Interviewer: The target is a bacterial CheW-like domain-containing protein.

Target sequence: MMFLYVRVGNRDVALRLEDVEEVVKKKTLTPIPLSPPGFEGVMLLRGSPVPVYSLSSIMGEEKGEGKIVVVLKEKRGLLVDEVLGIKKGEPTPLSGSELASGTLGDTVVLDIEKIKRRIKW

Starting binder sequence: QKSYVDLLLDQKKKEGATTQKSIEAVSARAFKKDPMYREVYGMAFGPLSDDELVKRAAESQLVLLEASQ

The predicted pose of the binder on its target:
Amino acid sequence: MMFLYVRVGNRDVALRLEDVEEVVKKKTLTPIPLSPPGFEGVMLLRGSPVPVYSLSSIMGEEKGEGKIVVVLKEKRGLLVDEVLGIKKGEPTPLSGSELASGTLGDTVVLDIEKIKRRIKW
Amino acid sequence: QKSYVDLLLDQKKKEGATTQKSIEAVSARAFKKDPMYREVYGMAFGPLSDDELVKRAAESQLVLLEASQ
Repeated sequence: MMFLYVRVGNRDVALRLEDVEEVVKKKTLTPIPLSPPGFEGVMLLRGSPVPVYSLSSIMGEEKGEGKIVVVLKEKRGLLVDEVLGIKKGEPTPLSGSELASGTLGDTVVLDIEKIKRRIKW
Repeated sequence: QKSYVDLLLDQKKKEGATTQKSIEAVSARAFKKDPMYREVYGMAFGPLSDDELVKRAAESQLVLLEASQ
């Protein structure tokens, strides 16, 4: 199984590559005043609006540079600090985590379905 | 390229909308004319009724209108 590794604050985390549509540099985000914490704004991608959420905010991590948007197949963006690479691996299951489904060594694998429930997209 | 937020703000300025009620009316008409306005504000505020999204969009737009003064 293939995984996208990203930096968020001071942590590395992994996403299943099958959940990722594309990775783009952050473009200008249009803020929406009074939106909930963690919602960064709307990015236009090829003319279509893509909502962008701070993965550091979702995880409770400190903000970093926030220069990359990971666009998911459900057309939502996650703001991350850096893309580290793509690696093949078999995660060890992790139970009882609010956001993760497993681990690849010391790296947690985030569960997109759990993230969806946290931010109610 | 202008966002849907900026386009809606421009319409409110063009019509001279200055009260919450008038701003809501402009937002409600925009939601009917182009469902992308509703989609954009739904991205920010979540799955709400049309009436509640119109109110939230109007409150959000009022912040922008006041900042532009």

Designer: Every structure and change in binding discussed here is computed, not measured.

Interviewer: The first design makes K12V, S27V and A44P. Binder A44, in helix 3, rests against target I32 and F39, while the other two have no lasting target contact. Should I expect a boost in binding?

Designer: Yes, a large boost is predicted, and all three changes carry forward. P44 keeps alanine's partners and adds target S35, and binder M43 now reaches target F39. Proline's compact ring may fill this hydrophobic patch better. Neither valine makes steady contact, though either could help indirectly.

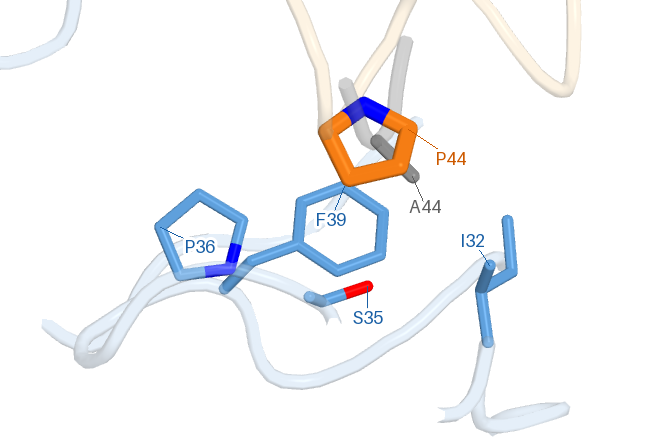
A44P beside target I32, S35, P36 and F39, with the old side chain gray, the new one orange and target residues blue. These views use one predicted model apiece and draw its polar contacts as dashes; the description keeps to bonds found in a majority of the models.

Interviewer: Next come Q1S, P44D and S60V. Binder Q1 grazes target L44, P44 sits on that patch, and S60 hydrogen-bonds to the backbone of target P33. Does this variant enhance binding?

Designer: No, it sharply reduces predicted binding, and no reliable pose emerges. Burying aspartate's charge is probably costly, and valine lacks serine's hydroxyl for the hydrogen bond.

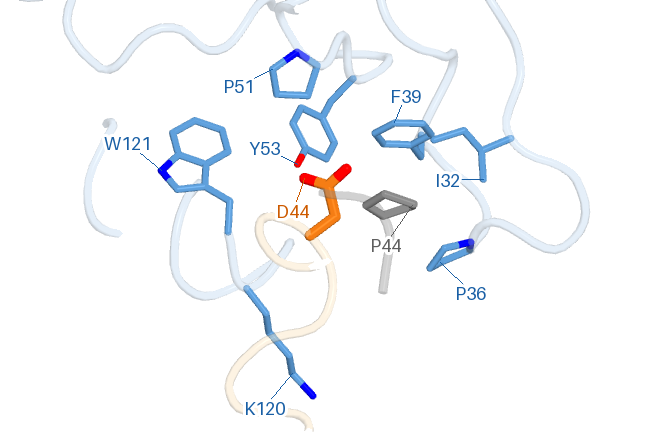
P44D overlaid on the earlier pose, near target I32, F39, P51 and Y53.

Interviewer: Take Q1R, P44K and E59R, where binder E59, in helix 4, only brushes target L34. Explain whether this gains or loses affinity against the best design so far.

Designer: It loses a great deal of predicted affinity, with no convincing placement on the target. Lysine may suit target I32 and F39 no better than aspartate does, although the arginines could contribute.

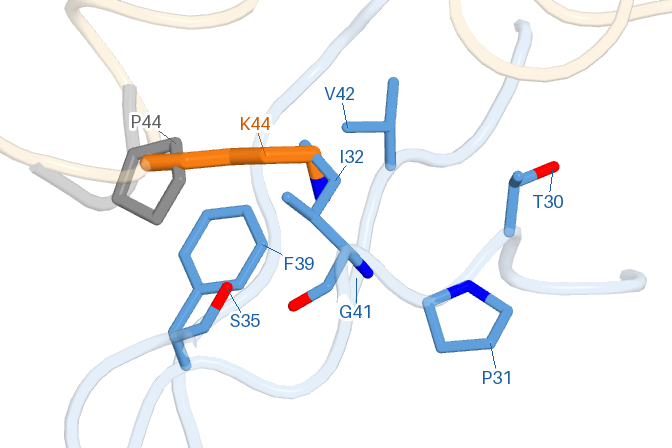
P44K overlaid on the earlier pose, near target I32, S35, F39 and V42.

Interviewer: What about K2R, F45N and V63T? Binder K2 has no steady partner, F45 lies against target I32, L34 and S35, and V63 against target P33 and L34. Should I expect a boost?

Designer: No, expect a steep decline, with no dependable pose. Asparagine and threonine put polar groups where hydrophobic side chains cover the target's loop, which plausibly undoes that packing.

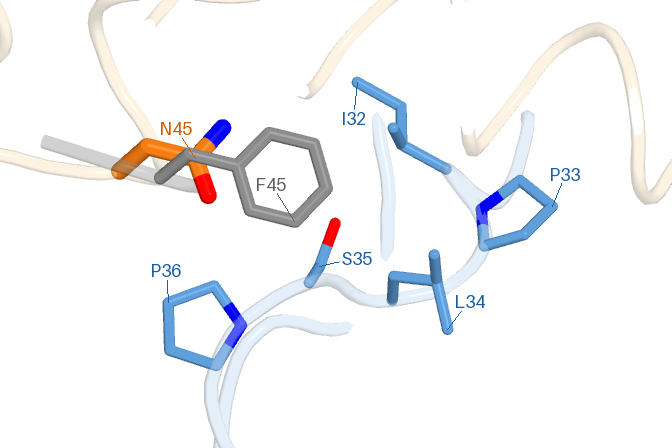
F45N beside the target loop from I32 to P36.

Interviewer: Now G42E and L64A. Binder G42, in helix 3, makes no stable contact, and L64, in helix 4, leans on target P33. Does this pair enhance binding?

Designer: Yes, it enhances predicted binding, and both changes join the best design so far. E42 has no steady partner, A64 only skims target P33, and binder F45 loses target S35, so the contacts don't explain the gain. Replacing flexible glycine might stabilize helix 3, but neither change appears alone.

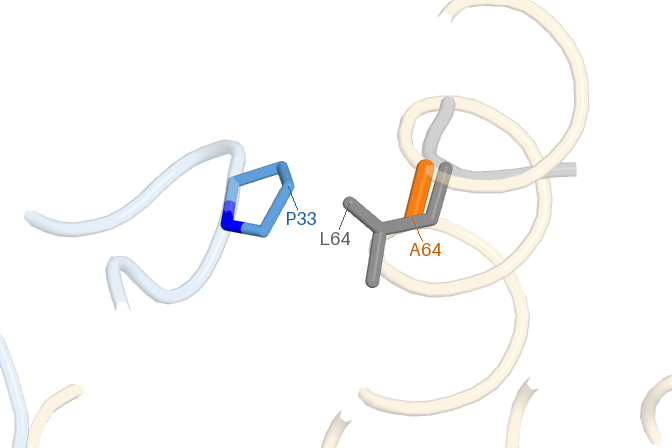
L64A beside target P33.

Interviewer: From there, consider Q1E, Y41F and A64V. Binder Q1 meets target L44, Y41 meets target I32, and A64 has that light touch on P33. Is affinity gained or lost?

Designer: The prediction is a heavy loss. E1 and F41 keep the same partners, and V64 sits more fully against target P33. These contacts offer no clear cause.

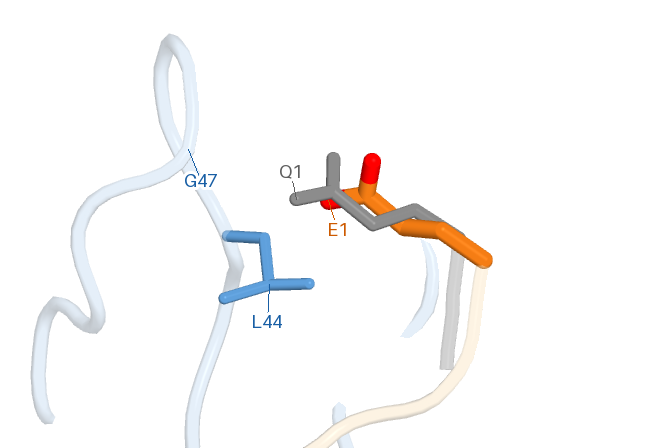
Q1E beside target L44 and G47.

Interviewer: Suppose we make P44A and D50E. Binder P44 contacts target I32, S35 and F39, while D50, in helix 4, has no regular partner. Should I expect tighter binding?

Designer: No, expect a large decline. The binder adopts a different pose, with a backbone hydrogen bond between A44 and target K120. Proline may help hold the earlier arrangement, though D50E's part is unresolved.

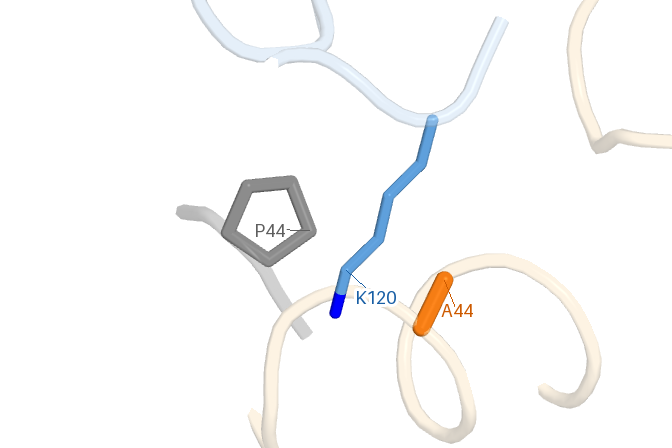
P44A near target K120, with the old binder overlaid on the new pose.

Interviewer: Near the binder's N-terminus, S3 touches and hydrogen-bonds to target T30, which D6 just grazes. Does the S3Y, D6A variant enhance binding?

Designer: No, modelled binding falls. Y3 lies against target T30 and L44 without the hydrogen bond, A6 has no steady contact, and binder Q1 loses L44. The bulky ring may crowd Q1 aside, and losing aspartate could also matter.

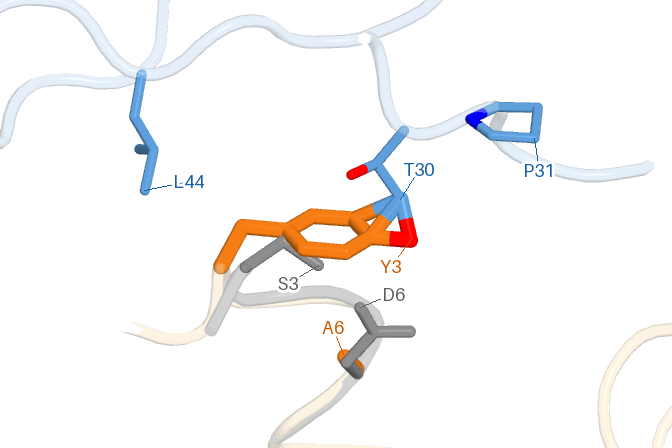
S3Y and D6A beside target T30, P31 and L44.

Interviewer: Binder V5, in helix 1, rests on target T30 and I32, and M43 on target F39, P49 and P51. Explain whether V5I with M43F gains or loses affinity.

Designer: Neither; predicted affinity is about the same, and the changes aren't kept. I5 adds target V42, while F43 retains methionine's partners. Both sites seem to accept a larger hydrophobic side chain, without evident benefit.

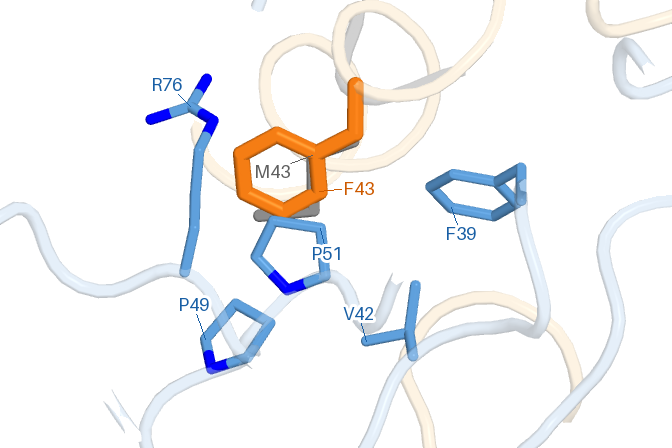
M43F among target F39, V42, P49 and P51.

Interviewer: How about M36A, P44L and E59P? Binder M36 touches target P49, P44 occupies its patch by target I32 and F39, and E59 brushes target L34. Should I expect a boost?

Designer: No, expect a severe drop, with no credible pose. Leucine is hydrophobic but may be too large at 44. Alanine at 36 could also forfeit packing, and proline could disrupt helix 4.

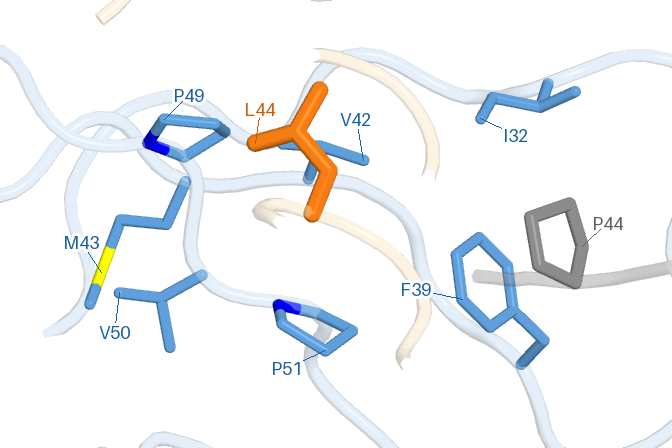
P44L overlaid on the earlier pose, near target I32, F39, V42 and P51.

Interviewer: S3A and S60H replace the binder serines that hydrogen-bond to target T30 and the P33 backbone, respectively. Does this design enhance binding?

Designer: No, computed binding is much weaker. The pose changes: A3 meets target G105, and H60 lies against target T92, L94 and T103, hydrogen-bonding to T103. Histidine may not fit where serine approaches the target's backbone so closely.

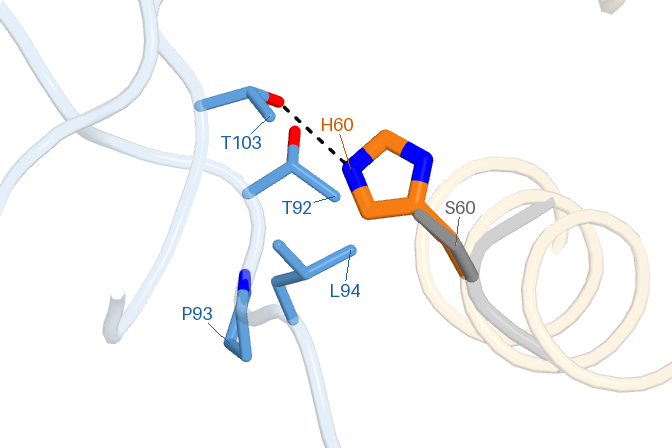
S60H near target T92, L94 and T103, with the old binder overlaid on the new pose.

Interviewer: Now pair P44A with E59K, replacing the proline on target I32, S35 and F39 and the glutamate grazing target L34. Does affinity rise or fall?

Designer: Predicted affinity falls. A44 keeps target I32 and F39 but loses S35, and binder M43 lets go of F39. Binder K59 settles against target L34 and F45 regains S35, apparently too little to replace the proline's packing.

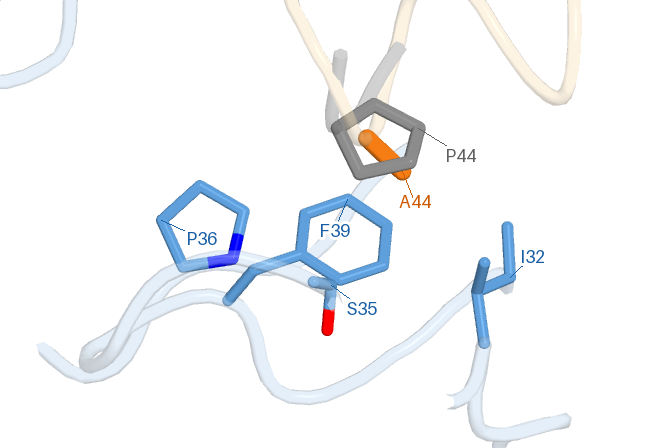
P44A beside target I32, S35, P36 and F39.

Interviewer: In helix 4, S60 bonds to the target's P33 backbone, V63 covers P33 and L34, and A64 skims P33. Should I expect S60N, V63I and A64Y to boost binding?

Designer: No, expect a large decline. N60 keeps the hydrogen bond, all three new residues press against target P33, and I63 retains L34. Y64 also bonds to the target's P31 backbone, and binder E59 closes on L34. However, binder V5 loses target I32, so the added bulk may shift how the binder sits.

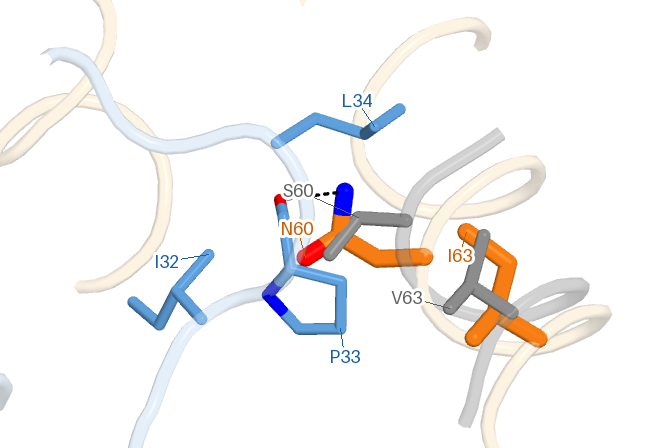
S60N and V63I beside target I32, P33 and L34.

Interviewer: Another design combines S3G, Y41M and V63I. The old residues contact target T30, I32, and P33 with L34, respectively. Does it enhance binding?

Designer: No, predicted binding is essentially unaltered, so the best design so far stands. G3 loses target T30 and grazes L44, M41 only skims target I32, and I63 keeps its partners. Binder S60 gains packing against P33. The T30 hydrogen bond therefore looks dispensable, at least in this combination.

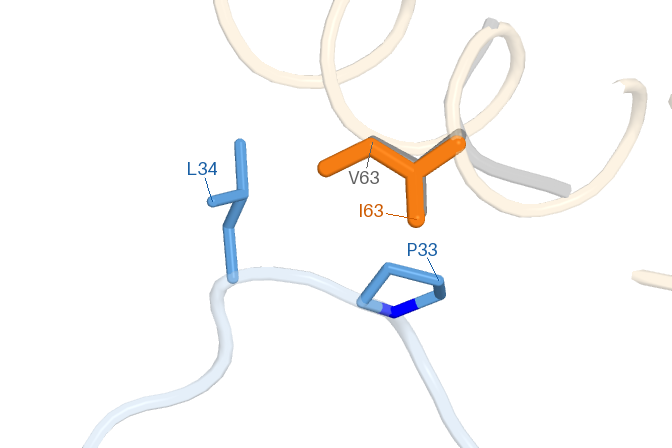
V63I beside target P33 and L34.

Interviewer: Binder M43 and P44 share target F39, with M43 also on P49 and P51, and P44 on I32 and S35. Explain whether M43L with P44Y gains or loses affinity.

Designer: It is predicted to lose heavily, and no trustworthy pose appears. Tyrosine is probably too big for proline's space, although branched leucine at 43 may fit poorly too.

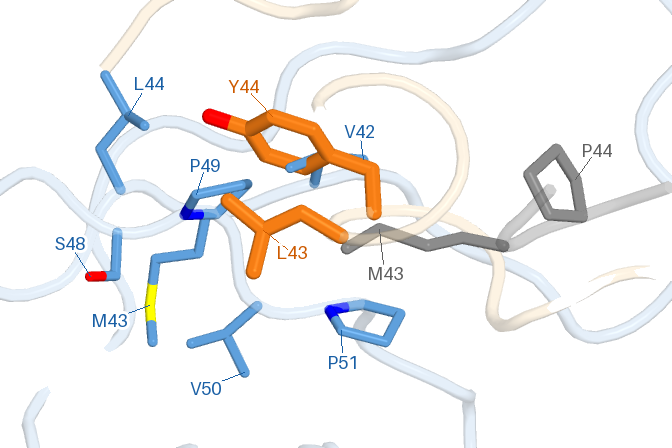
P44Y and M43L overlaid on the earlier pose, near target V42, L44, P49 and P51.

Interviewer: Binder F45 lies on target I32 and L34, and E59 lightly touches L34. Should I expect F45L and E59W to help?

Designer: No, expect far weaker binding, again without a reliable pose. Leucine may not reproduce the broad aromatic face of phenylalanine, or tryptophan may crowd the target's loop.

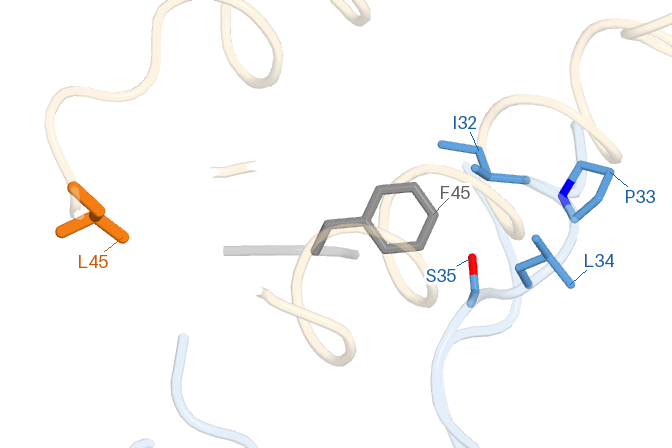
F45L overlaid on the earlier pose, near target I32, P33, L34 and S35.

Interviewer: Consider Q1E with P44A, changing the glutamine on target L44 and the proline on target I32, S35 and F39. Does that enhance binding?

Designer: No, it reduces predicted binding. E1 still meets target L44. Once more, A44 loses target S35, binder F45 picks it up, and binder M43 loses target F39. The same pattern with a different companion change points toward proline's removal as the cause.

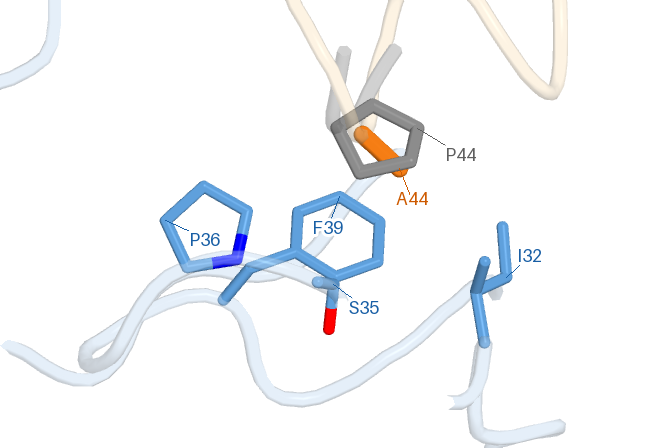
P44A with target I32, S35, P36 and F39.

Interviewer: Which design is best overall?

Designer: The one carrying K12V, S27V, G42E, A44P and L64A. It is predicted to bind far better than the start, with a confidently modelled interface.

Final binder sequence: QKSYVDLLLDQVKKEGATTQKSIEAVVARAFKKDPMYREVYEMPFGPLSDDELVKRAAESQLVALEASQ

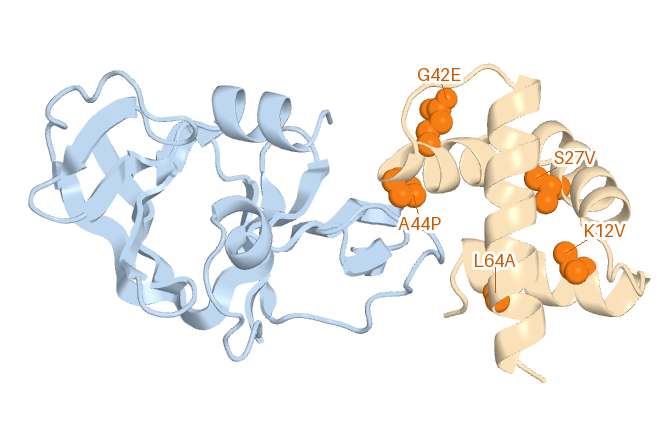
The final complex, with the target pale blue, the binder pale orange and side chains that differ from the start as orange spheres.

Interviewer: What does this target want from a binder?

Designer: The predictions favor close hydrophobic packing against the target's loop from I32 to S35 and the nearby F39, P49 and P51. In binder helix 3, that means compact proline at 44, phenylalanine at 45, and methionine or phenylalanine at 43, with M36 and V40 covering target P49. Binder V5 and Y41 add packing on target I32, and isoleucine at 5 or methionine at 41 appears tolerable.

In helix 4, they favor a small serine at 60 bonding to the target's P33 backbone, valine or isoleucine at 63, and alanine at 64. They disfavor designs with charge or bulk at 44, a smaller or polar residue at 45, or larger side chains at 60 and 64, even when those add contacts. Because the changes always come in groups, each preference remains an inference.